Biochemist: The target is an Htaa domain-containing protein from Actinomycetes, possibly a single domain of it: MSRQPGALRWAVKQSFVRYVRVLAAGTCETSGGAELHPGEVIEFPLLAAARAGGRWELNFAGGVRFIAHHGALDVTLSGLRLDLGPDGGSISIAVGDNRLTIASLPPSEPEERDRSLRWQALLPSLTEAGVEVFGSVYAAGIELAPLDAAVPIDS

The starting nanobody is: QVQLVESGGGLVQAGDSLRLSCAASGRKLFALNMAWFRQAPGKEREFVAAIRGLDGSTYYADSVRGRFTISKDNAKNTVNLRMNSLKSEDTAIYYCAAMSLAFNIGYVSEEIVSYWGQGTQVTVSS

In silico complex, binder last:
Amino acid sequence: MSRQPGALRWAVKQSFVRYVRVLAAGTCETSGGAELHPGEVIEFPLLAAARAGGRWELNFAGGVRFIAHHGALDVTLSGLRLDLGPDGGSISIAVGDNRLTIASLPPSEPEERDRSLRWQALLPSLTEAGVEVFGSVYAAGIELAPLDAAVPIDS
Amino acid sequence: QVQLVESGGGLVQAGDSLRLSCAASGRKLFALNMAWFRQAPGKEREFVAAIRGLDGSTYYADSVRGRFTISKDNAKNTVNLRMNSLKSEDTAIYYCAAMSLAFNIGYVSEEIVSYWGQGTQVTVSS
């Protein structure tokens, strides 16, 4: 019986994605193993998972690029990392050789299901630093799309 | 909360070189796209050069391409403009500018700038 690989499933911000793809005649391009699914959900493959002190650090492969206004708007999310724990967490992205925390996550504990640890419907809140990633059109503290993450359990 | 402070301006002679620096506080420069603009007396402010936070790629106005070099130092949280072969038409107030990572630096305009410095004067005499 083969084990399903781990992943992050996330629509980012549904109103932003719809604006880019529908209203602004733009594109949403995935790369590096990331895949776009129905409902504007992007799936990023799990690259690595680490646990320490009741916290999880999950790193995901691939990226997504949103282009609109004939190239004037150009947003890239890649090197996604989740930091998850009982007192809260965060989402960060790679920017060159640096890391930028773009949203906070609520306190969470994974559920064991189907030989995986799963976090479901975690609701991100945009950070001050994350405002600049989306063209400063959203205020800090606004809600982004809920996300799901899964990590296979070895036996 | 981003503050930008330019330095390095002054009086120089045509053909000289000059290096402007812009120190940023309140935000790390890698999380922003950065640019230089300038305003000559009696003229509108114009784009000079930009550097992309994501990958460090650069864009230049045609009037300065080959003479000016924009660069950044993430450790010092500064963006720099090295100006070579200066001409009298380069005389202007030079402004440091910052904008969202979401905007392509090939389409830089004043409308997308989120933060401005106060400017530093560069005067090129013969």
């Amino acid at each position: 019986m083969s084990r399903q690989p781990g992943a992050l499933r996330w629509a980012v911000k549904q109103s932003f994605v719809r604006y880019v793809r529908v209203l602004a005649a733009g594109t949403c391009e995935t790369s590096g193993g990331a895949e776009l699914h129905p409902g504007e959900v992007i799936e990023f493959p799990l690259l690595a998972a680490a646990r320490a002190g009741g916290r999880w650090e999950l790193n995901f492969a691939g990226g997504v690029r949103f282009i609109a206004h004939h190239g004037a708007l150009d947003v890239t999310l890649s090197g996604l990392r989740l930091d998850l724990g009982p007192d809260g967490g965060s989402i960060s992205i790679a920017v060159g050789d640096n890391r930028l925390t773009i949203a906070s996550l609520p306190p969470s504990e994974p559920e064991e299901r189907d030989r995986s640890l799963r976090w479901q419907a975690l609701l991100p809140s945009l950070t001050e630093a994350g405002v600049e990633v989306f063209g400063s059109v959203y205020a800090a503290g606004i809600e982004l799309a809920p996300l799901d993450a899964a990590v296979p359990i070895d036996s | 909360q981003v503050q930008l402070v330019e330095s390095g301006g002054g009086l120089v002679q045509a053909g000289d070189s000059l290096r402007l620096s812009c120190a940023a506080s309140g935000r790390k420069l890698f999380a922003l796209n950065m640019a230089w603009f300038r305003q000559a007396p009696g003229k509108e402010r114009e784009f000079v050069a930009a550097i992309r936070g994501l990958d460090g790629s650069t864009y230049y106005a045609d009037s300065v391409r080959g003479r000016f070099t924009i660069s950044k130092d993430n450790a010092k949280n500064t963006v720099n403009l090295r100006m070579n072969s200066l001409k009298s038409e380069d005389t202007a107030i030079y402004y440091c500018a910052a904008m969202s990572l979401a905007f392509n630096i090939g389409y830089v305009s004043e409308e997308i700038v989120s933060y401005w410095g106060q400017g530093t004067q560069v005067t090129v005499s013969s």

How does it sit?

Structural biologist: Every structure and effect here is predicted, and none rests on measurement. Numbering runs sequentially along each chain, with no antibody scheme. The binder's CDR3 lies along target residues 70–74 and 132–135, making backbone hydrogen bonds. CDR1 rests on the target's V95, L100 and helical E132, while CDR2 reaches V95 and G96.

Biochemist: Does S100→G, in CDR3, loosen the hold of that starting design, our incumbent?

Structural biologist: Yes, the predicted hold is reduced. The serine hydrogen-bonds to the backbone of target E132 and G135. Glycine lacks the hydroxyl and makes the loop more flexible, which may be why no reliable pose emerges.

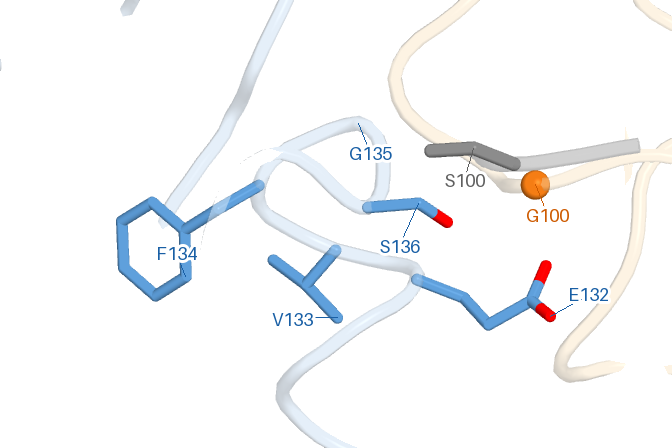
S100→G beside target E132, G135 and S136, with the old side chain gray, the new one orange and target residues blue. The close-ups each come from a single predicted structure, whose polar contacts are dashed; the text follows the consensus of the predictions, so the two can differ.

Biochemist: Is the S100→H mutant a better binder than the incumbent?

Structural biologist: No, it is predicted to be poorer, and its placement is uncertain. Histidine can hydrogen-bond, but its ring probably cannot fit where the small hydroxyl meets the target backbone.

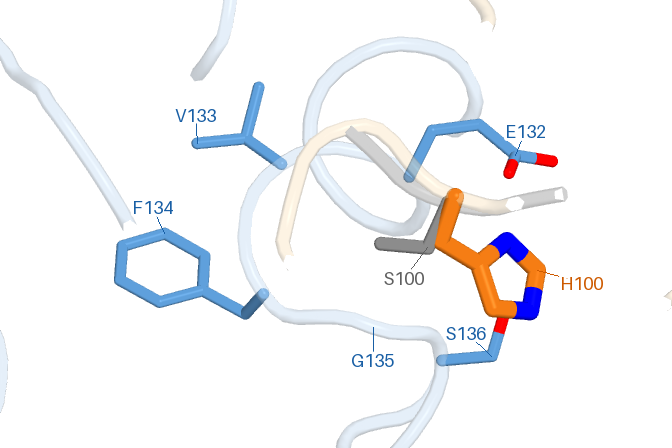
S100→H near target residues E132 through S136.

Biochemist: Does A102→N, also in CDR3, leave the target bound more firmly?

Structural biologist: No, far less firmly in the prediction, with no dependable pose. The alanine's backbone pairs with that of target D74. Such pairing brings the chains close, so asparagine may crowd the site.

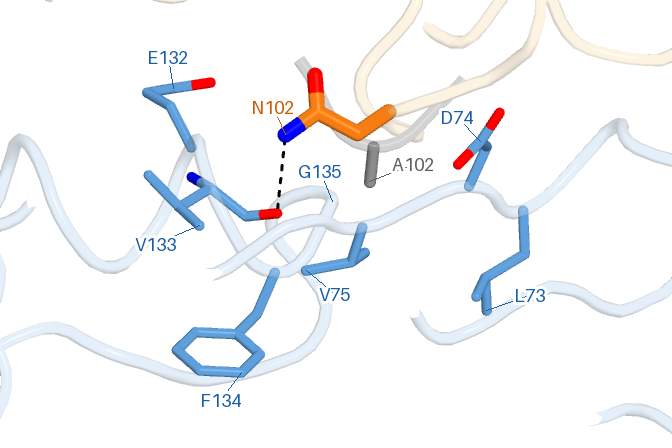
A102→N with target L73 to V75 and E132 to G135.

Biochemist: Does F30→M + Y107→R sacrifice binding strength?

Structural biologist: Yes, predicted strength drops. In CDR1, F30 lies against target V95, N98, R99 and L100. In CDR3, Y107 covers target G71 and A72 and hydrogen-bonds to the H70 backbone. Both rings give way to flexible chains, but the mutant has no convincing pose, and neither substitution can be singled out.

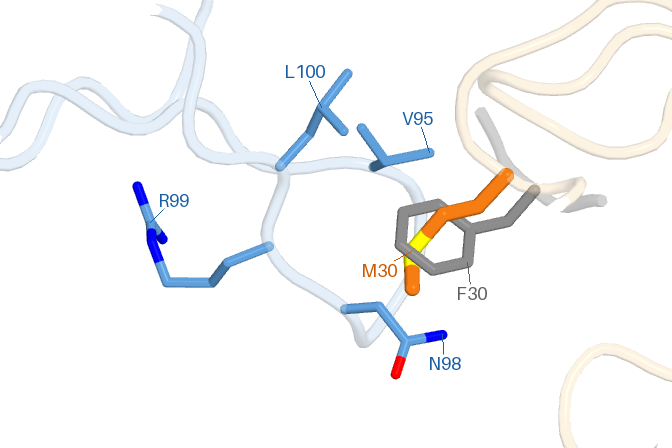
F30→M against target V95, N98, R99 and L100.

Biochemist: Is S100→W likely to make the binder stickier?

Structural biologist: No, less sticky is the expectation, again without a settled pose. Tryptophan replaces the hydroxyl facing target E132 and G135 with a bulky ring system. With glycine and histidine also losing, I infer that this position suits something both small and polar.

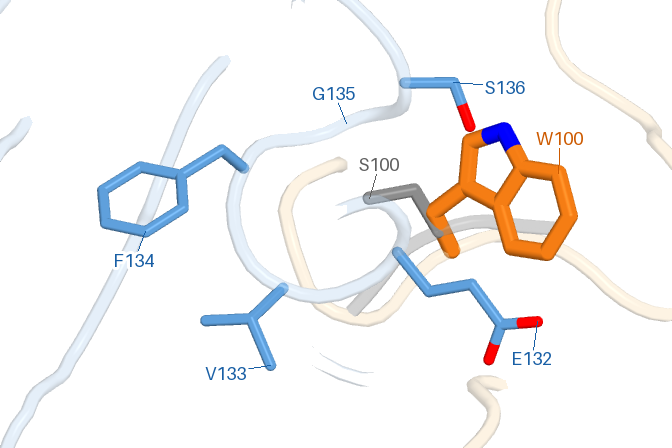
S100→W alongside target residues E132 through S136.

Biochemist: Should I worry that F30→W might wreck binding?

Structural biologist: No, it seems to leave predicted binding alone. Tryptophan touches the same target residues as phenylalanine, V95, N98, R99 and L100, while binder F103 slips off target G135. The extra bulk apparently buys nothing, so the incumbent stays.

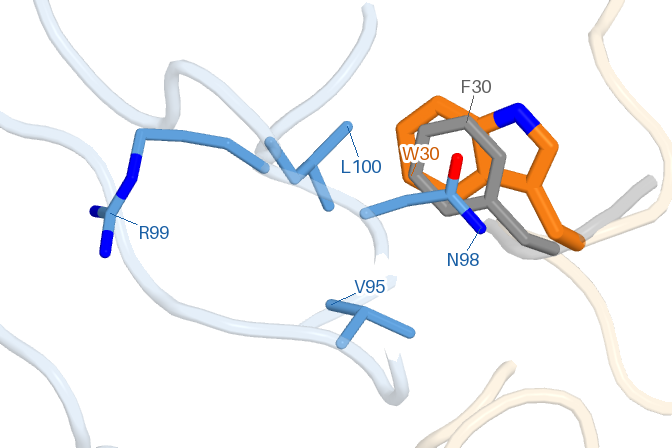
F30→W over target V95, N98, R99 and L100.

Biochemist: Does L32→F, in CDR1, weaken the hold?

Structural biologist: No, the modelled hold becomes firmer, making this the incumbent. Both side chains rest against target E132, and a flat ring may cover its aliphatic stem better. The contacts don't explain the gain, though: binder R27 loses its salt bridge to E132, binder Y115 its hydrogen bond there, and binder F103 its contact with target L73.

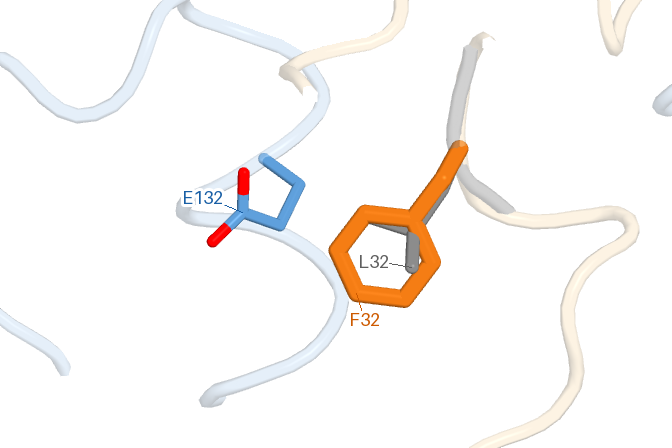
L32→F next to target E132.

Biochemist: Does F30→L + A102→G make a better binder than the incumbent?

Structural biologist: Yes, a far better one by prediction, and both substitutions carry forward. Leucine keeps target V95, N98 and L100, giving up R99. Glycine keeps the backbone pairing with target D74 and adds pairing with E132, perhaps because losing the methyl lets the loop settle closer. Binder R27 now forms salt bridges with target E128 and E132, although binder S100 loses its bonds to the target backbone and binder L101 leaves V95. The credit belongs to the pair, since neither appears alone.

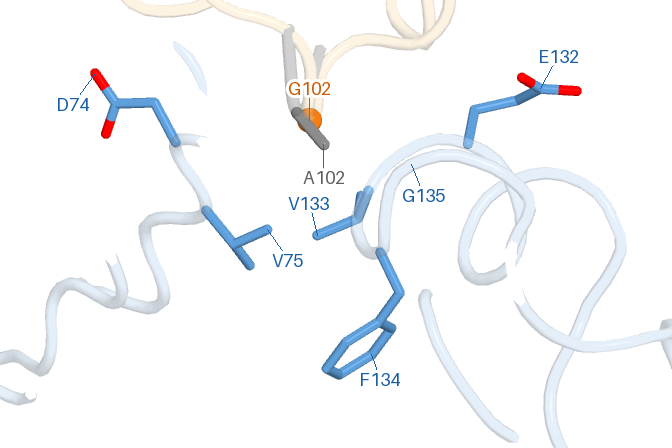
A102→G with target D74, V75 and E132 to G135.

Biochemist: Is the target bound more firmly with N104→L, in CDR3?

Structural biologist: No, less firmly, as computed. The asparagine hydrogen-bonds to the backbone of target G71, and its own backbone pairs with A72. Leucine touches target G71 and D74 but keeps neither bond. A greasy side chain seems a poor partner for this polar loop edge.

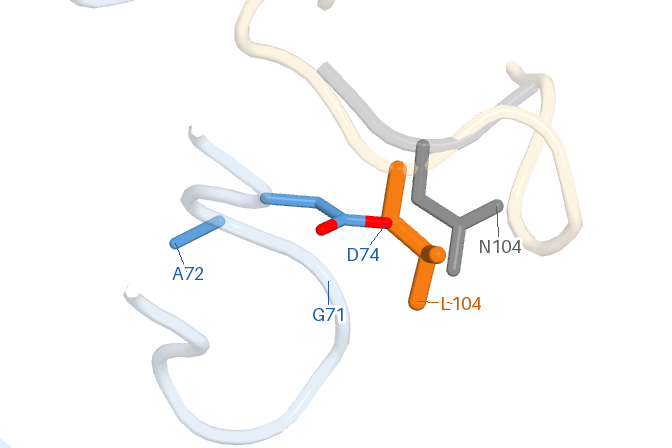
N104→L beside target G71, A72 and D74.

Biochemist: Does Y107→F cost any strength?

Structural biologist: No, predicted strength is preserved, and the incumbent stands. The tyrosine by now has no hydrogen bond to target H70, and either ring lies against G71 and A72. The hydroxyl appears dispensable.

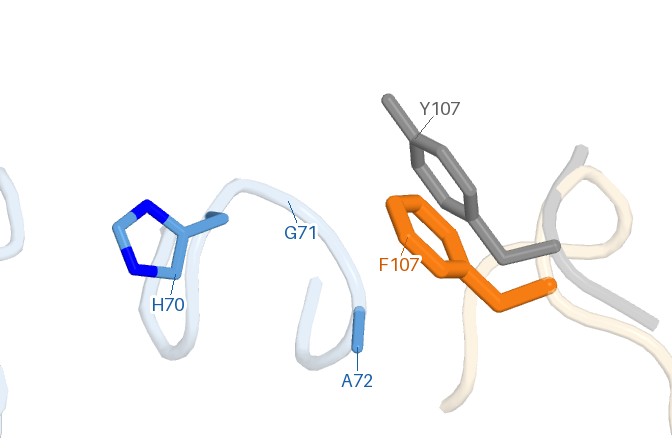
Y107→F near target H70, G71 and A72.

Biochemist: Would G53→Y + Y107→R make it stickier?

Structural biologist: No, it is expected to be much less sticky. In CDR2, G53 only grazes target V95, and tyrosine finds no lasting contact. Arginine hydrogen-bonds to the target's H70 backbone and keeps A72, but leaves G71. Binder L54 gains contacts with target V95 and N98, while binder L30 comes away from V95, N98 and L100. That lost packing may be the cost, but I cannot assign it to either substitution.

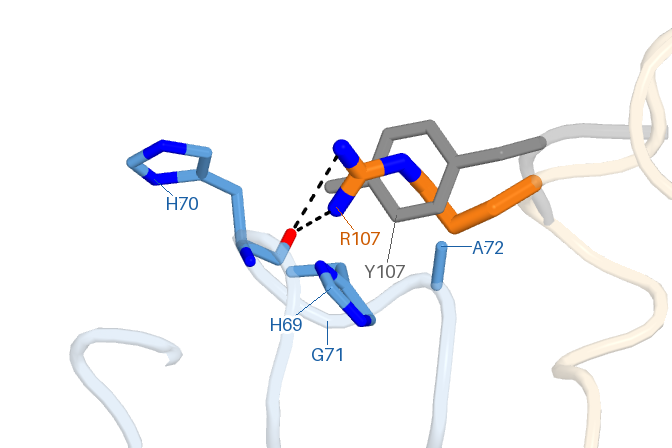
Y107→R alongside target H69 through A72.

Biochemist: Could L101→Y, in CDR3, ruin binding?

Structural biologist: Yes, binding is predicted to worsen sharply. The leucine nestles against target V133 while its backbone bonds to E132. The mutant yields no trustworthy pose; plausibly the longer, polar-tipped ring cannot fit that hydrophobic spot.

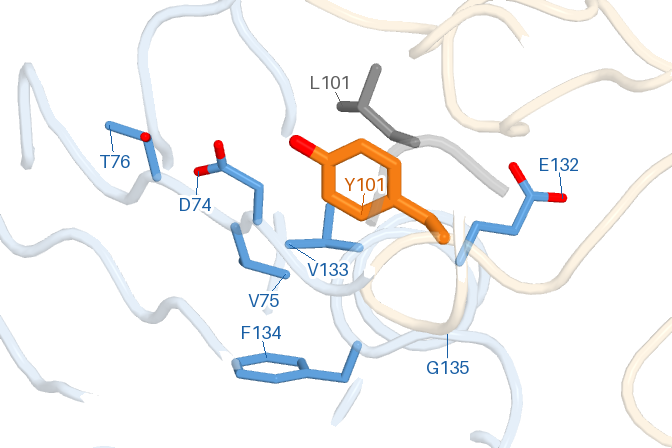
L101→Y with target D74 to T76 and E132 to G135.

Biochemist: Does A31→V, in CDR1, reduce the hold?

Structural biologist: Yes, the computed hold is weaker. Valine meets the same target residues as alanine: L100, A129 and E132. Binder L54 gains contact with target V95, but binder R27 loses its salt bridge to E128. The branched side chain may nudge CDR1 away from the helix.

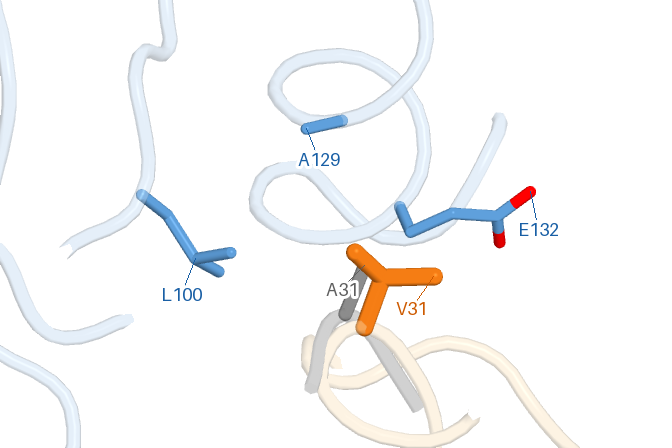
A31→V against target L100, A129 and E132.

Biochemist: Is G102→M an improvement on the incumbent?

Structural biologist: No, it is a poorer binder in the model. Methionine adds packing against target L73, F134 and G135, and binder S100 regains its bonds to the target backbone. Yet position 102 keeps its backbone pairing only with D74, losing E132, and binder A31 leaves target L100. Close backbone approach seems worth more here than added side-chain contact.

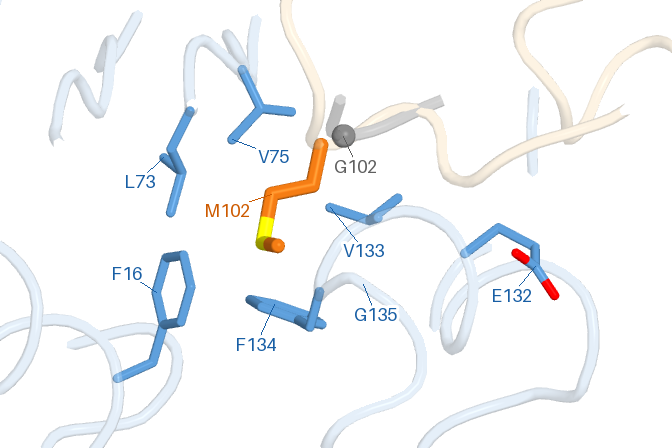
G102→M among target F16, L73, V75 and E132 to G135.

Biochemist: Does F32→V + G102→T give a firmer grip?

Structural biologist: No, the predicted grip is far weaker, and no pose is credible. Valine removes the ring lying on target E132, and threonine puts a branched side chain where glycine pairs with D74 and E132. Either could hurt, though crowding at 102 would fit the asparagine and methionine results.

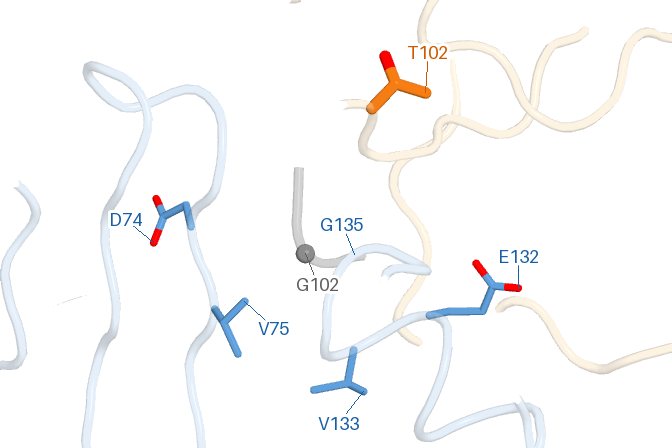
G102→T laid onto the incumbent's pose, with target D74, V75, E132, V133 and G135.

Biochemist: Does F103→R, in CDR3, sacrifice strength?

Structural biologist: No, predicted strength improves, and this becomes the incumbent. Phenylalanine simply leans on target G135. Arginine hydrogen-bonds to the backbones of G71 and G135 and lies against L73, probably helping by tying both target loops to CDR3. Binder N104 trades its G71 bond for contact with target D74, and binder Y107 leaves G71.

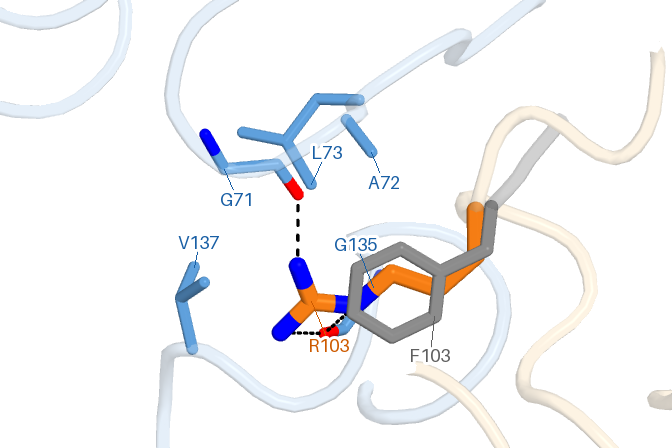
F103→R with target G71, A72, L73, G135 and V137.

Biochemist: Is R27→A, in CDR1, likely to make the binder stickier?

Structural biologist: No, it is predicted to be less sticky. The arginine forms salt bridges with target E128 and E132 and hydrogen-bonds to the E128 backbone, whereas alanine makes no persistent contact. The bond to the target's G71 backbone also passes from binder R103 back to N104. Losing the positive charge beside an acidic helix is the likely cause.

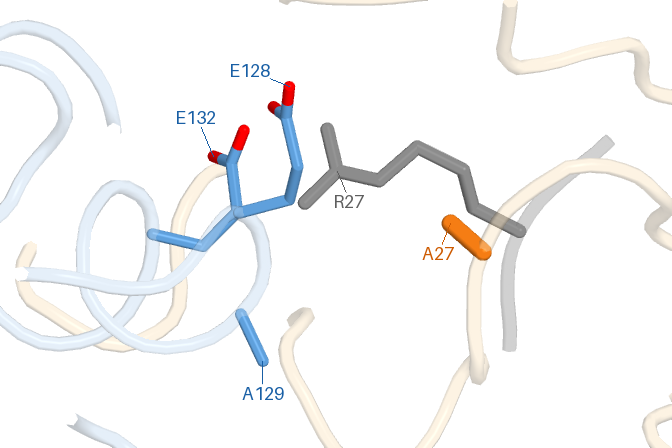
R27→A near target E128, A129 and E132.

Biochemist: Which design comes out best overall?

Structural biologist: The one carrying F30→L + L32→F + A102→G + F103→R. Its predicted binding is far better than the start's, and its interface is modelled with confidence: QVQLVESGGGLVQAGDSLRLSCAASGRKLLAFNMAWFRQAPGKEREFVAAIRGLDGSTYYADSVRGRFTISKDNAKNTVNLRMNSLKSEDTAIYYCAAMSLGRNIGYVSEEIVSYWGQGTQVTVSS

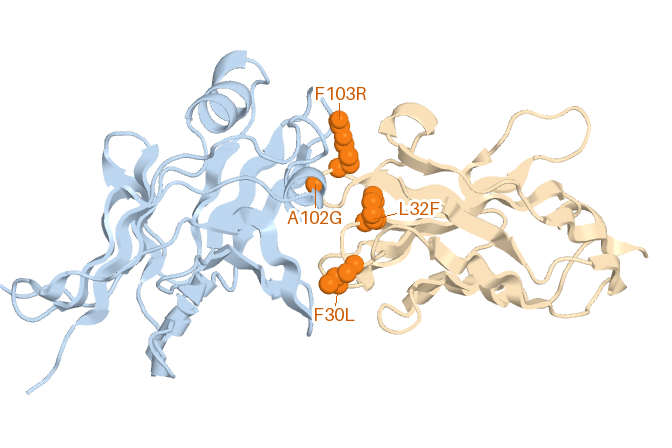
The final complex, target pale blue and binder pale orange, with side chains that differ from the start as orange spheres.

Biochemist: So what does this target want from a binder?

Structural biologist: The predictions favor a CDR3 that fits closely against the target backbone at A72, D74 and E132. In the binder, that means small, polar serine at 100, leucine at 101 against target V95 and V133, and glycine at 102, though glycine's gain comes paired with leucine at 30. Arginine at 103 and asparagine at 104 supply hydrogen bonding to the target's loops. At 107, tyrosine and phenylalanine serve equally.

In CDR1, they favor arginine at 27 facing the target's acidic E128 and E132, a hydrophobic residue at 30 over target V95 and L100, small alanine at 31 and phenylalanine at 32. CDR2 contributes L54, bonded to the target's G96 backbone, and R52, which pairs with target D74 despite lying near the like-charged R65.

They argue against added bulk at binder positions 31, 100, 101 and 102, and against removing the polar groups at 27, 100 and 104. Extra contact is no predicted gain when it displaces a backbone hydrogen bond or salt bridge that the close fit relies on.